Design review of a nanobody against a FeoA domain protein

The target is a ferrous iron transporter FeoA domain-containing protein from Chloroflexota, and the sequence may cover just one domain of it.

Target sequence: MTPPESGKIPASLRRAIETAPQQPLDAIVRVRSADDETQSRLEAAGLTVRYRLNLVPQFVVTGPGQALLSLADAEWLVGVEVDRSVHTWQ

Starting nanobody: QVQLQESGGGLVQPGGSLTLSCAASGYTSGIKAMGWFRQAPGKENEGVAAISTSGGYTTYADSVKGRFTISRDNAKDTVYLRMNSLKPEDTAIYYCASQTVERRTGVAIRYWGQGTQVTVSS

This is the structural model for those sequences.
């Protein structure tokens, strides 16, 4: 029996979150519209929005991975990936 | 500070093709998305296509979907807009835009190029 298909959260990311659900991570969240309501829904799920893009409909968030899983079936969610762009030059 | 330089505009007949290029320079490591807007005489700016730096995800205006393709050369900080099946209503000044996020503050800043004219007429 396979779990319900999300498609929006890659299987490898889902497995990583399930291993450490409270571990904070940085993620790019692709959405249908990058509006204030969507931002509020992300925040209500326990994520902190680091920034919003409007050239492409995306938010960059930080928070526990289980908060991302809680959104897996939201109709306004298009996809999620880990944000590697937080790497800093030191 | 990001500088954007467009090229590739010109005059083309209906049904024809053009490819626009936009090269970014300066603080390019902060660029999170690049894209194209257009402005026809007497009209407001219209978003045409955009591509994200991470993952290469694209978005298109409905009026160009299936005819225009945006792509990015990650090695050169350059985006391209391939425009096929051009129509007179595609006539506009096309502007490249970037959305850059300042690392320290998280503030998203949009930078614009100077624009390149595309004219579709018989």
């Amino acid at each position: 029996m396979t779990p319900p298909e999300s498609g929006k959260i890659p299987a490898s990311l889902r497995r990583a979150i399930e291993t450490a659900p409270q571990q904070p991570l940085d993620a790019i969240v692709r959405v249908r519209s990058a509006d204030d309501e969507t931002q509020s829904r992300l925040e209500a799920a326990g994520l902190t929005v680091r920034y919003r893009l409007n050239l492409v409909p995306q938010f960059v968030v930080t928070g526990p991975g289980q908060a991302l899983l809680s959104l897996a079936d939201a109709e306004w969610l298009v996809g999620v990936e880990v944000d590697r762009s937080v790497h800093t030059w030191q | 500070q990001v500088q954007l330089q467009e090229s590739g505009g010109g005059l083309v007949q209906p049904g024809g093709s053009l490819t626009l290029s936009c090269a970014a320079s300066g603080y390019t490591s902060g660029i999170k998305a690049m894209g194209w807007f257009r402005q026809a005489p007497g009209k407001e700016n219209e978003g045409v296509a955009a591509i994200s730096t991470s993952g290469g995800y694209t978005t298109y205006a409905d009026s160009v979907k299936g005819r225009f393709t945006i792509s990015r050369d990650n090695a050169k900080d350059t985006v391209y807009l391939r425009m096929n099946s051009l129509k007179p209503e595609d006539t506009a000044i096309y502007y490249c835009a970037s959305q850059t996020v300042e690392r320290r503050t998280g503030v998203a800043i949009r930078y614009w190029g100077q624009g390149t004219q595309v004219t579709v007429s018989s």

The site centers on the target's loop N54, L55, V56 and P57. Nearby strands contribute I28, R30, R50 to L53, Q58, V60 and E81, and a helix adds W89. Numbering is sequential along each chain and follows no antibody scheme. Nothing here is measured: every structure and outcome is computed. Each round mutates the template, meaning the best design so far, and is compared with it.

Round 1 makes M34W in CDR1, where the methionine grazes the target's L55. In silico, affinity should stay about the same, and the template is unchanged. The tryptophan also just grazes L55, and the binder's A33 loses contact with the target's V56. The added bulk apparently finds nothing to grip.

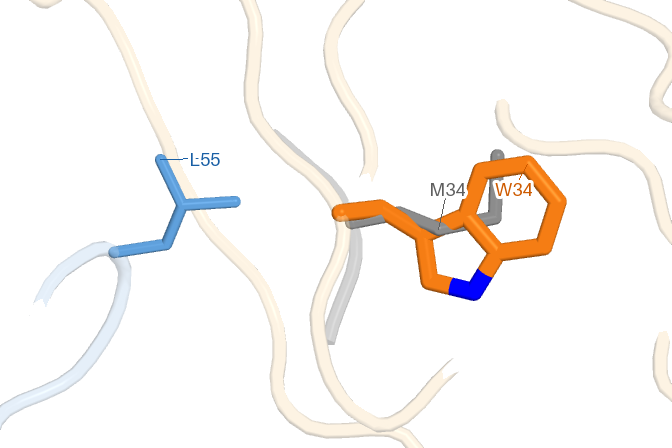
M34W near the target's L55, with the old side chain in gray, the new one in orange and target residues in blue. Throughout, dashed lines are the polar contacts of just the one model drawn; the description keeps to bonds found in a majority of the models.

Round 2 makes S98P in CDR3, at a serine on the fringe of the target's L55. The variant is predicted to be a much weaker binder and is dropped. It cannot be placed reliably on the target. Proline removes a backbone NH and may distort the base of the loop.

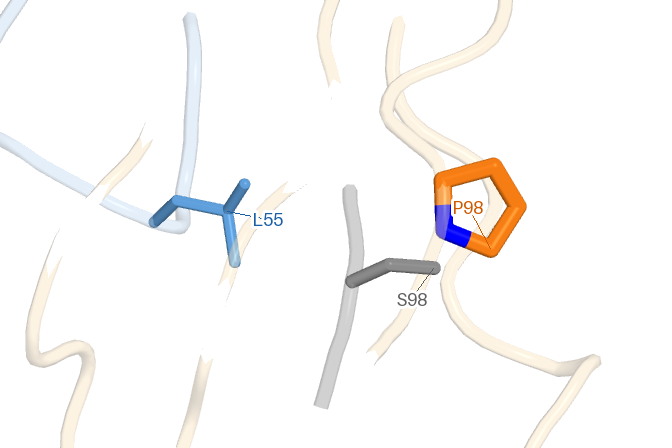
S98P beside the target's L55.

Round 3 makes G35A in CDR1, where the glycine lies just within reach of the target's L55. The predicted consequence is a large loss, so glycine stays. With no dependable pose, one can only infer that even a methyl group may crowd the space L55 occupies.

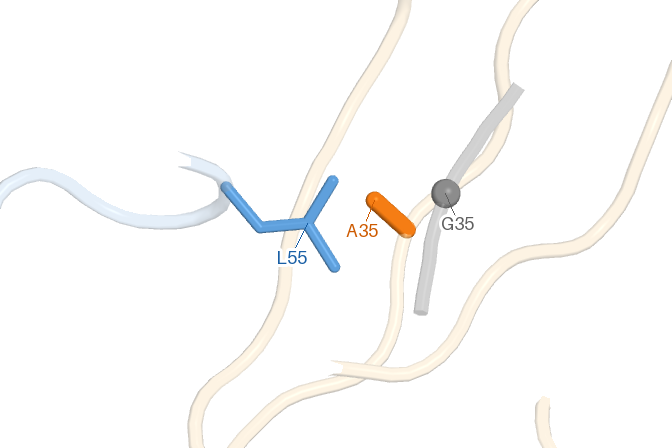
G35A beside the target's L55.

Round 4 makes Y57V in CDR2. The tyrosine lies against the target's R30 and hydrogen-bonds to its E81. Modelling estimates diminished binding, and the mutation is discarded. The pose becomes uncertain, perhaps because valine is short and has no polar group to offer these charged residues.

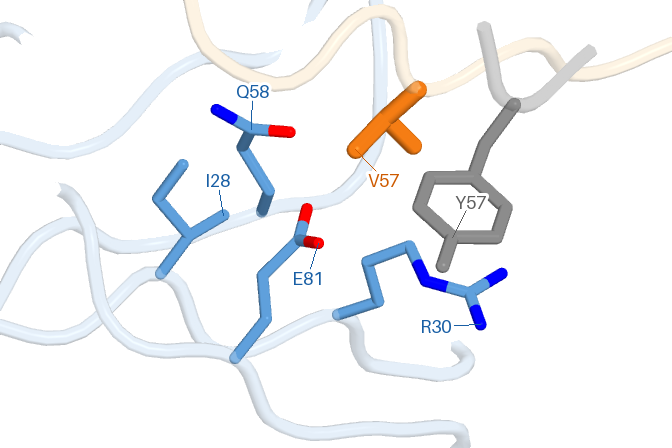
Y57V with the target's I28, R30, Q58 and E81.

Round 5 combines A33W, A97M and Q99M. A33 in CDR1 contacts the target's L55 and V56, and A97 in CDR3 brushes L55. Q99 rests on L53 and L55 and hydrogen-bonds to N54 and the backbone of N54 and L55. Predicted association deteriorates sharply, and the set is rejected. No credible complex emerges. Crowding and lost hydrogen bonds are both plausible, but no single mutation can be blamed.

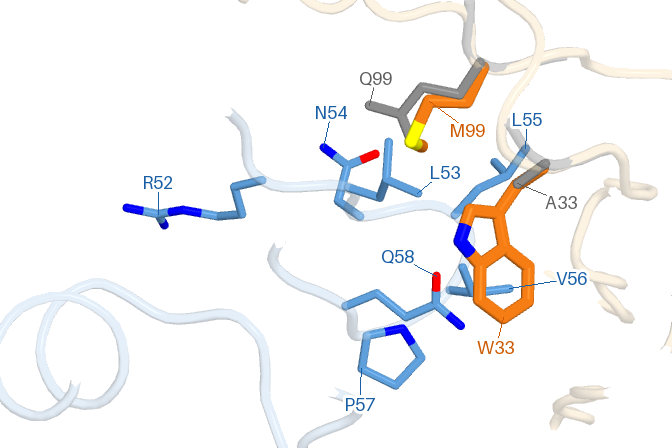
Q99M and A33W laid onto the template's pose, with the target's R52 through Q58.

Round 6 makes V101Y in CDR3, where the valine sits against the target's Y51. In silico, this should lower affinity greatly, so valine remains. The binding mode is unresolved, and the spot may be too tight for a ring.

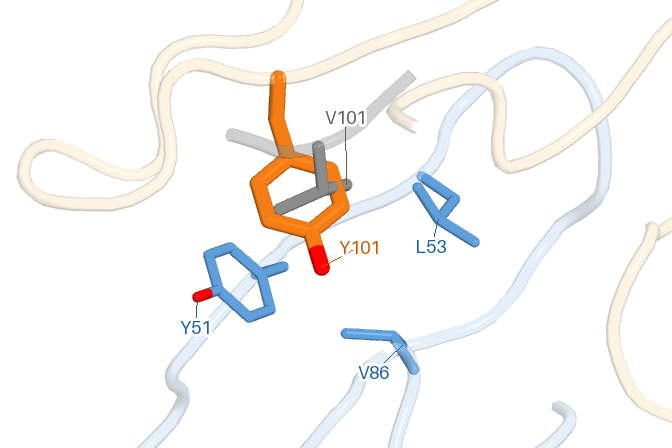
V101Y with the target's Y51, L53 and V86.

Round 7 makes V101F, replacing the same valine next to the target's Y51. This variant is a weaker binder in the prediction and is set aside. It too lacks a reliable pose. Since phenylalanine has no hydroxyl, aromatic bulk is the likely shared problem.

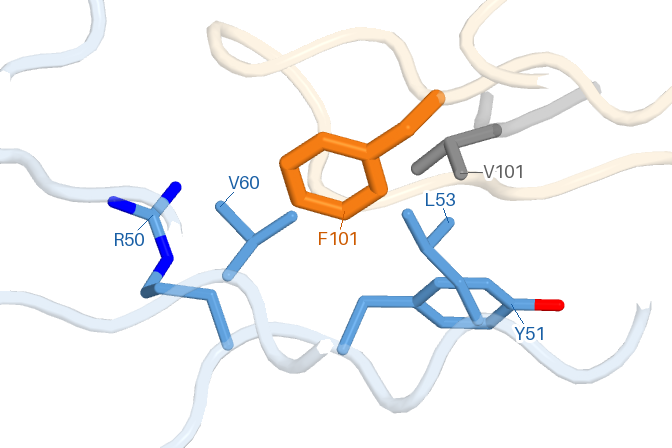
V101F with the target's R50, Y51, L53 and V60.

Round 8 combines G35R, Y57P and G106I. G35 skims the target's L55, Y57 engages R30 and E81, and G106 in CDR3 lightly touches R50 and Y51. The computed result is a large loss, and none is kept. The binder finds no settled position. Round 3 makes G35R a suspect, though the effects cannot be separated.

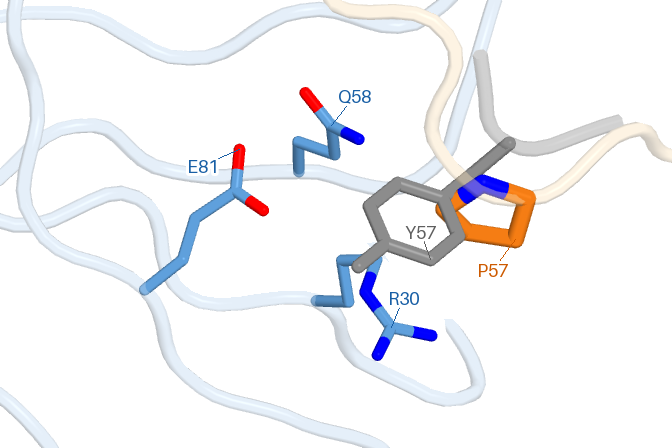
Y57P laid onto the template's pose, with the target's R30, Q58 and E81.

Round 9 makes T59D in CDR2, where the threonine only just meets the target's L55 and V56. Modelling points to reduced binding, and the template stands. The pose is doubtful. A carboxylate is probably a poor match for this nonpolar stretch.

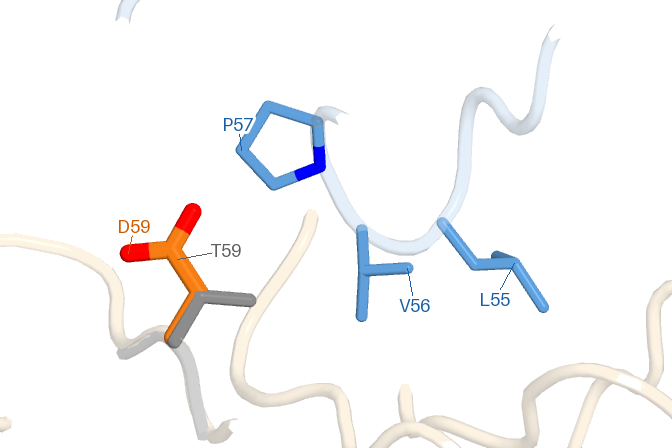
T59D with the target's L55, V56 and P57.

Round 10 makes T59Y at that same threonine, on the edge of the target's L55 and V56. Predicted association improves, and this becomes the template. The tyrosine settles against the target's V56 and P57. Its ring likely covers hydrophobic surface that threonine hardly reaches and aspartate does not suit.

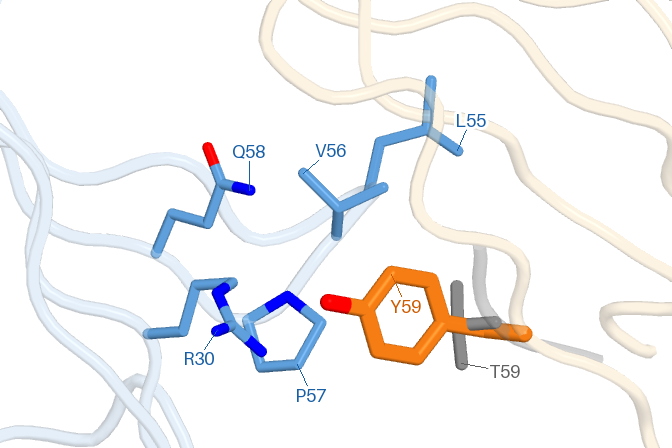
T59Y with the target's R30 and L55 through Q58.

Round 11 combines K32I, A50Y and Q99W. K32 in CDR1 lies along the target's Y51 and L53, A50 in CDR2 contacts L55, and Q99 hydrogen-bonds to the target's loop. In silico, affinity should fall steeply, so all are discarded. No trustworthy pose remains. Large rings around L55 may overfill the interface, but individual contributions are unknown.

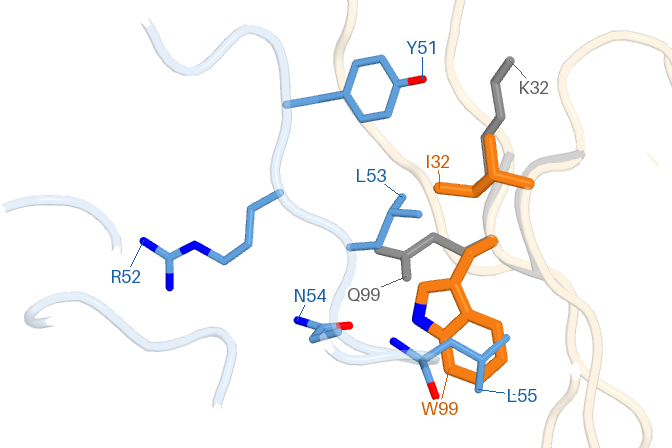
Q99W and K32I laid onto the template's pose, with the target's Y51 through L55.

Round 12 makes Q99E. The glutamine contacts the target's L53 and L55 and hydrogen-bonds to N54 and the loop backbone. The variant is predicted to be a stronger binder and becomes the template. Glutamate keeps the backbone bonds to N54 and L55 and nestles against L53, N54 and L55, although the separate bond to N54 goes. A carboxylate probably accepts hydrogen bonds from backbone NH groups better than an amide does.

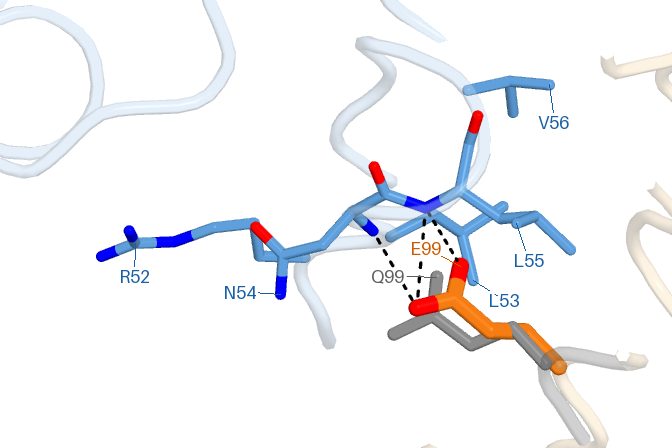
Q99E with the target's R52 through V56.

Round 13 makes Y57R. In the current template, the tyrosine leans on the target's R30. The predicted effect is a loss, so tyrosine stays. Arginine forms a salt bridge with the target's E81 but also lies against R30. Repulsion between the like charges may outweigh the bridge in this setting.

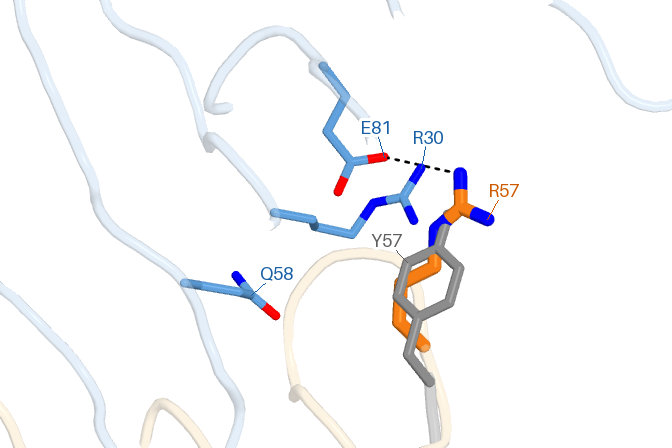
Y57R with the target's R30, Q58 and E81.

Round 14 makes A97G, at the alanine that brushes the target's L55. Modelling estimates weaker binding, and it is not kept. Glycine makes similarly marginal contact, so the contacts do not explain the loss. Extra flexibility at the base of CDR3 is one possibility.

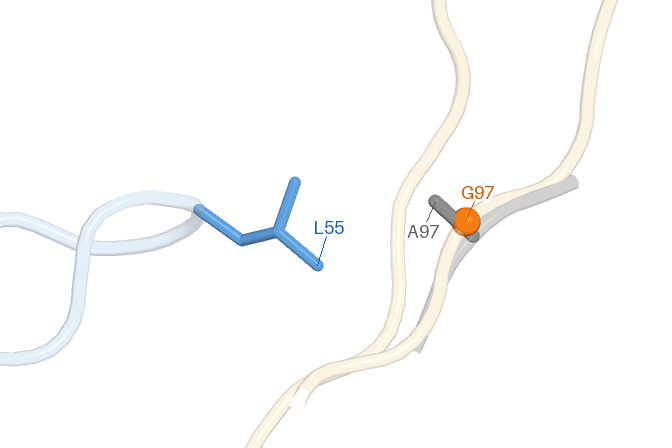
A97G beside the target's L55.

Round 15 combines S54L, G55N and Y57R in CDR2. S54 hydrogen-bonds to the target's E81, G55 has no consistent partner, and Y57 rests on R30. Predicted association improves, and all three enter the template. The binder's L54 now contacts the target's I28 and Y51, while its N55 lies against E81 and hydrogen-bonds to both E81 and Q58. R57 again bridges to E81 while close to R30. The binder's S52 gains a hydrogen bond to Q58, and A50 loses contact with L55.

Because Y57R alone lowers predicted affinity, the gain probably depends on one or both of its companions. Leucine plausibly adds hydrophobic contact while asparagine takes over serine's bond to E81, but neither is tested alone.

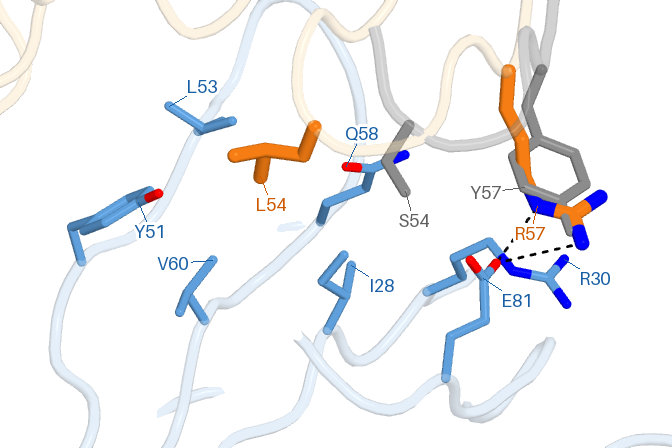
Y57R and S54L with the target's I28, R30, Y51, L53, Q58, V60 and E81.

Round 16 makes E99M, replacing the glutamate bonded to the backbone of the target's N54 and L55. In silico, this should cut affinity sharply, and glutamate is retained. Methionine still contacts L53, N54 and L55, but the hydrogen bonds vanish, and the binder's R110 loses contact with L55. Filling the space is apparently no substitute for pairing with that backbone.

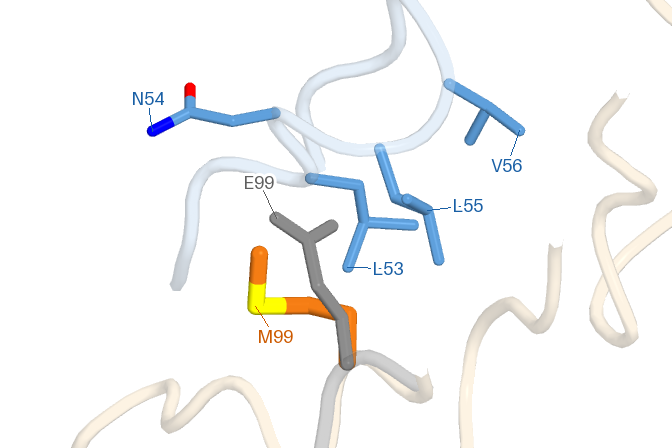
E99M with the target's L53 through V56.

Round 17 makes S98N, at the serine bordering the target's L55. The variant is predicted to bind about equally well, and the template is unchanged. Asparagine remains peripheral. The binder's A50 regains contact with L55 while A97 and R110 lose it. The position seems to tolerate a modest polar substitution, though not proline.

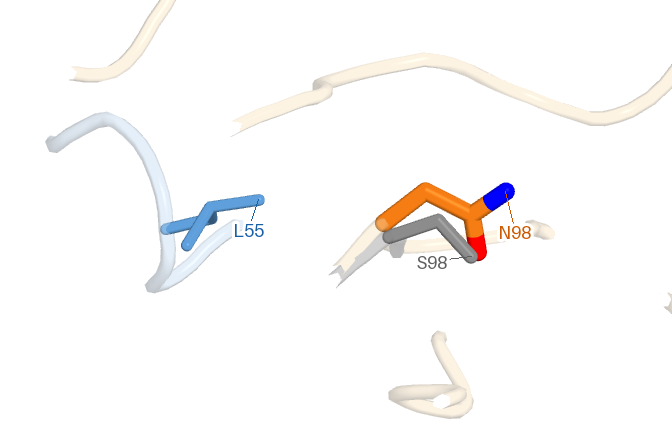
S98N beside the target's L55.

The best design overall is the round 15 template, carrying S54L, G55N, Y57R, T59Y and Q99E. It is predicted to bind far better than the starting nanobody, with a confidently modelled interface.

Final sequence: QVQLQESGGGLVQPGGSLTLSCAASGYTSGIKAMGWFRQAPGKENEGVAAISTLNGRTYYADSVKGRFTISRDNAKDTVYLRMNSLKPEDTAIYYCASETVERRTGVAIRYWGQGTQVTVSS

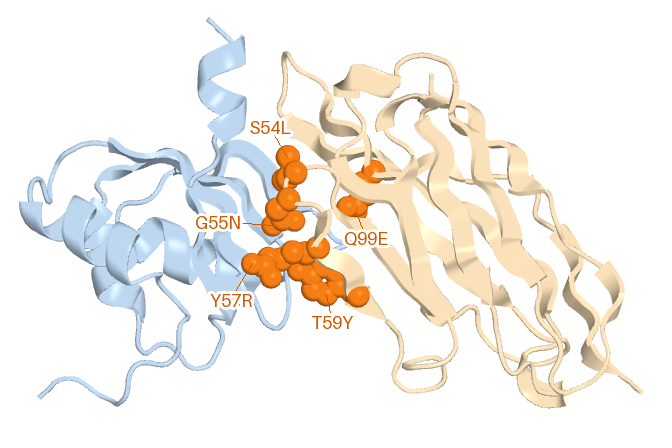
The final complex, with the target in pale blue, the binder in pale orange and side chains that differ from the start as orange spheres.

The predictions favor a binder that cradles the target's L55 with A33, F37, A97 and R110 and keeps glycine at 35. Position 99 needs a hydrogen-bond acceptor for the backbone of the target's N54 and L55, with glutamate preferred to glutamine. Tyrosine at 59 suits the target's V56 and P57, while K32 and a compact V101 meet its Y51. In CDR2, the favored set is leucine at 54 against the target's I28 and Y51, asparagine at 55 toward Q58 and E81, and arginine at 57 bridging to E81.

The predictions disfavor aromatic rings at 101, methionine at 99, proline at 98, glycine at 97, aspartate at 59, and valine at 57 or arginine introduced there alone. Combinations that add bulk around the target's L55 also fare poorly. Larger side chains look most promising at the rim, where there is still target surface to cover.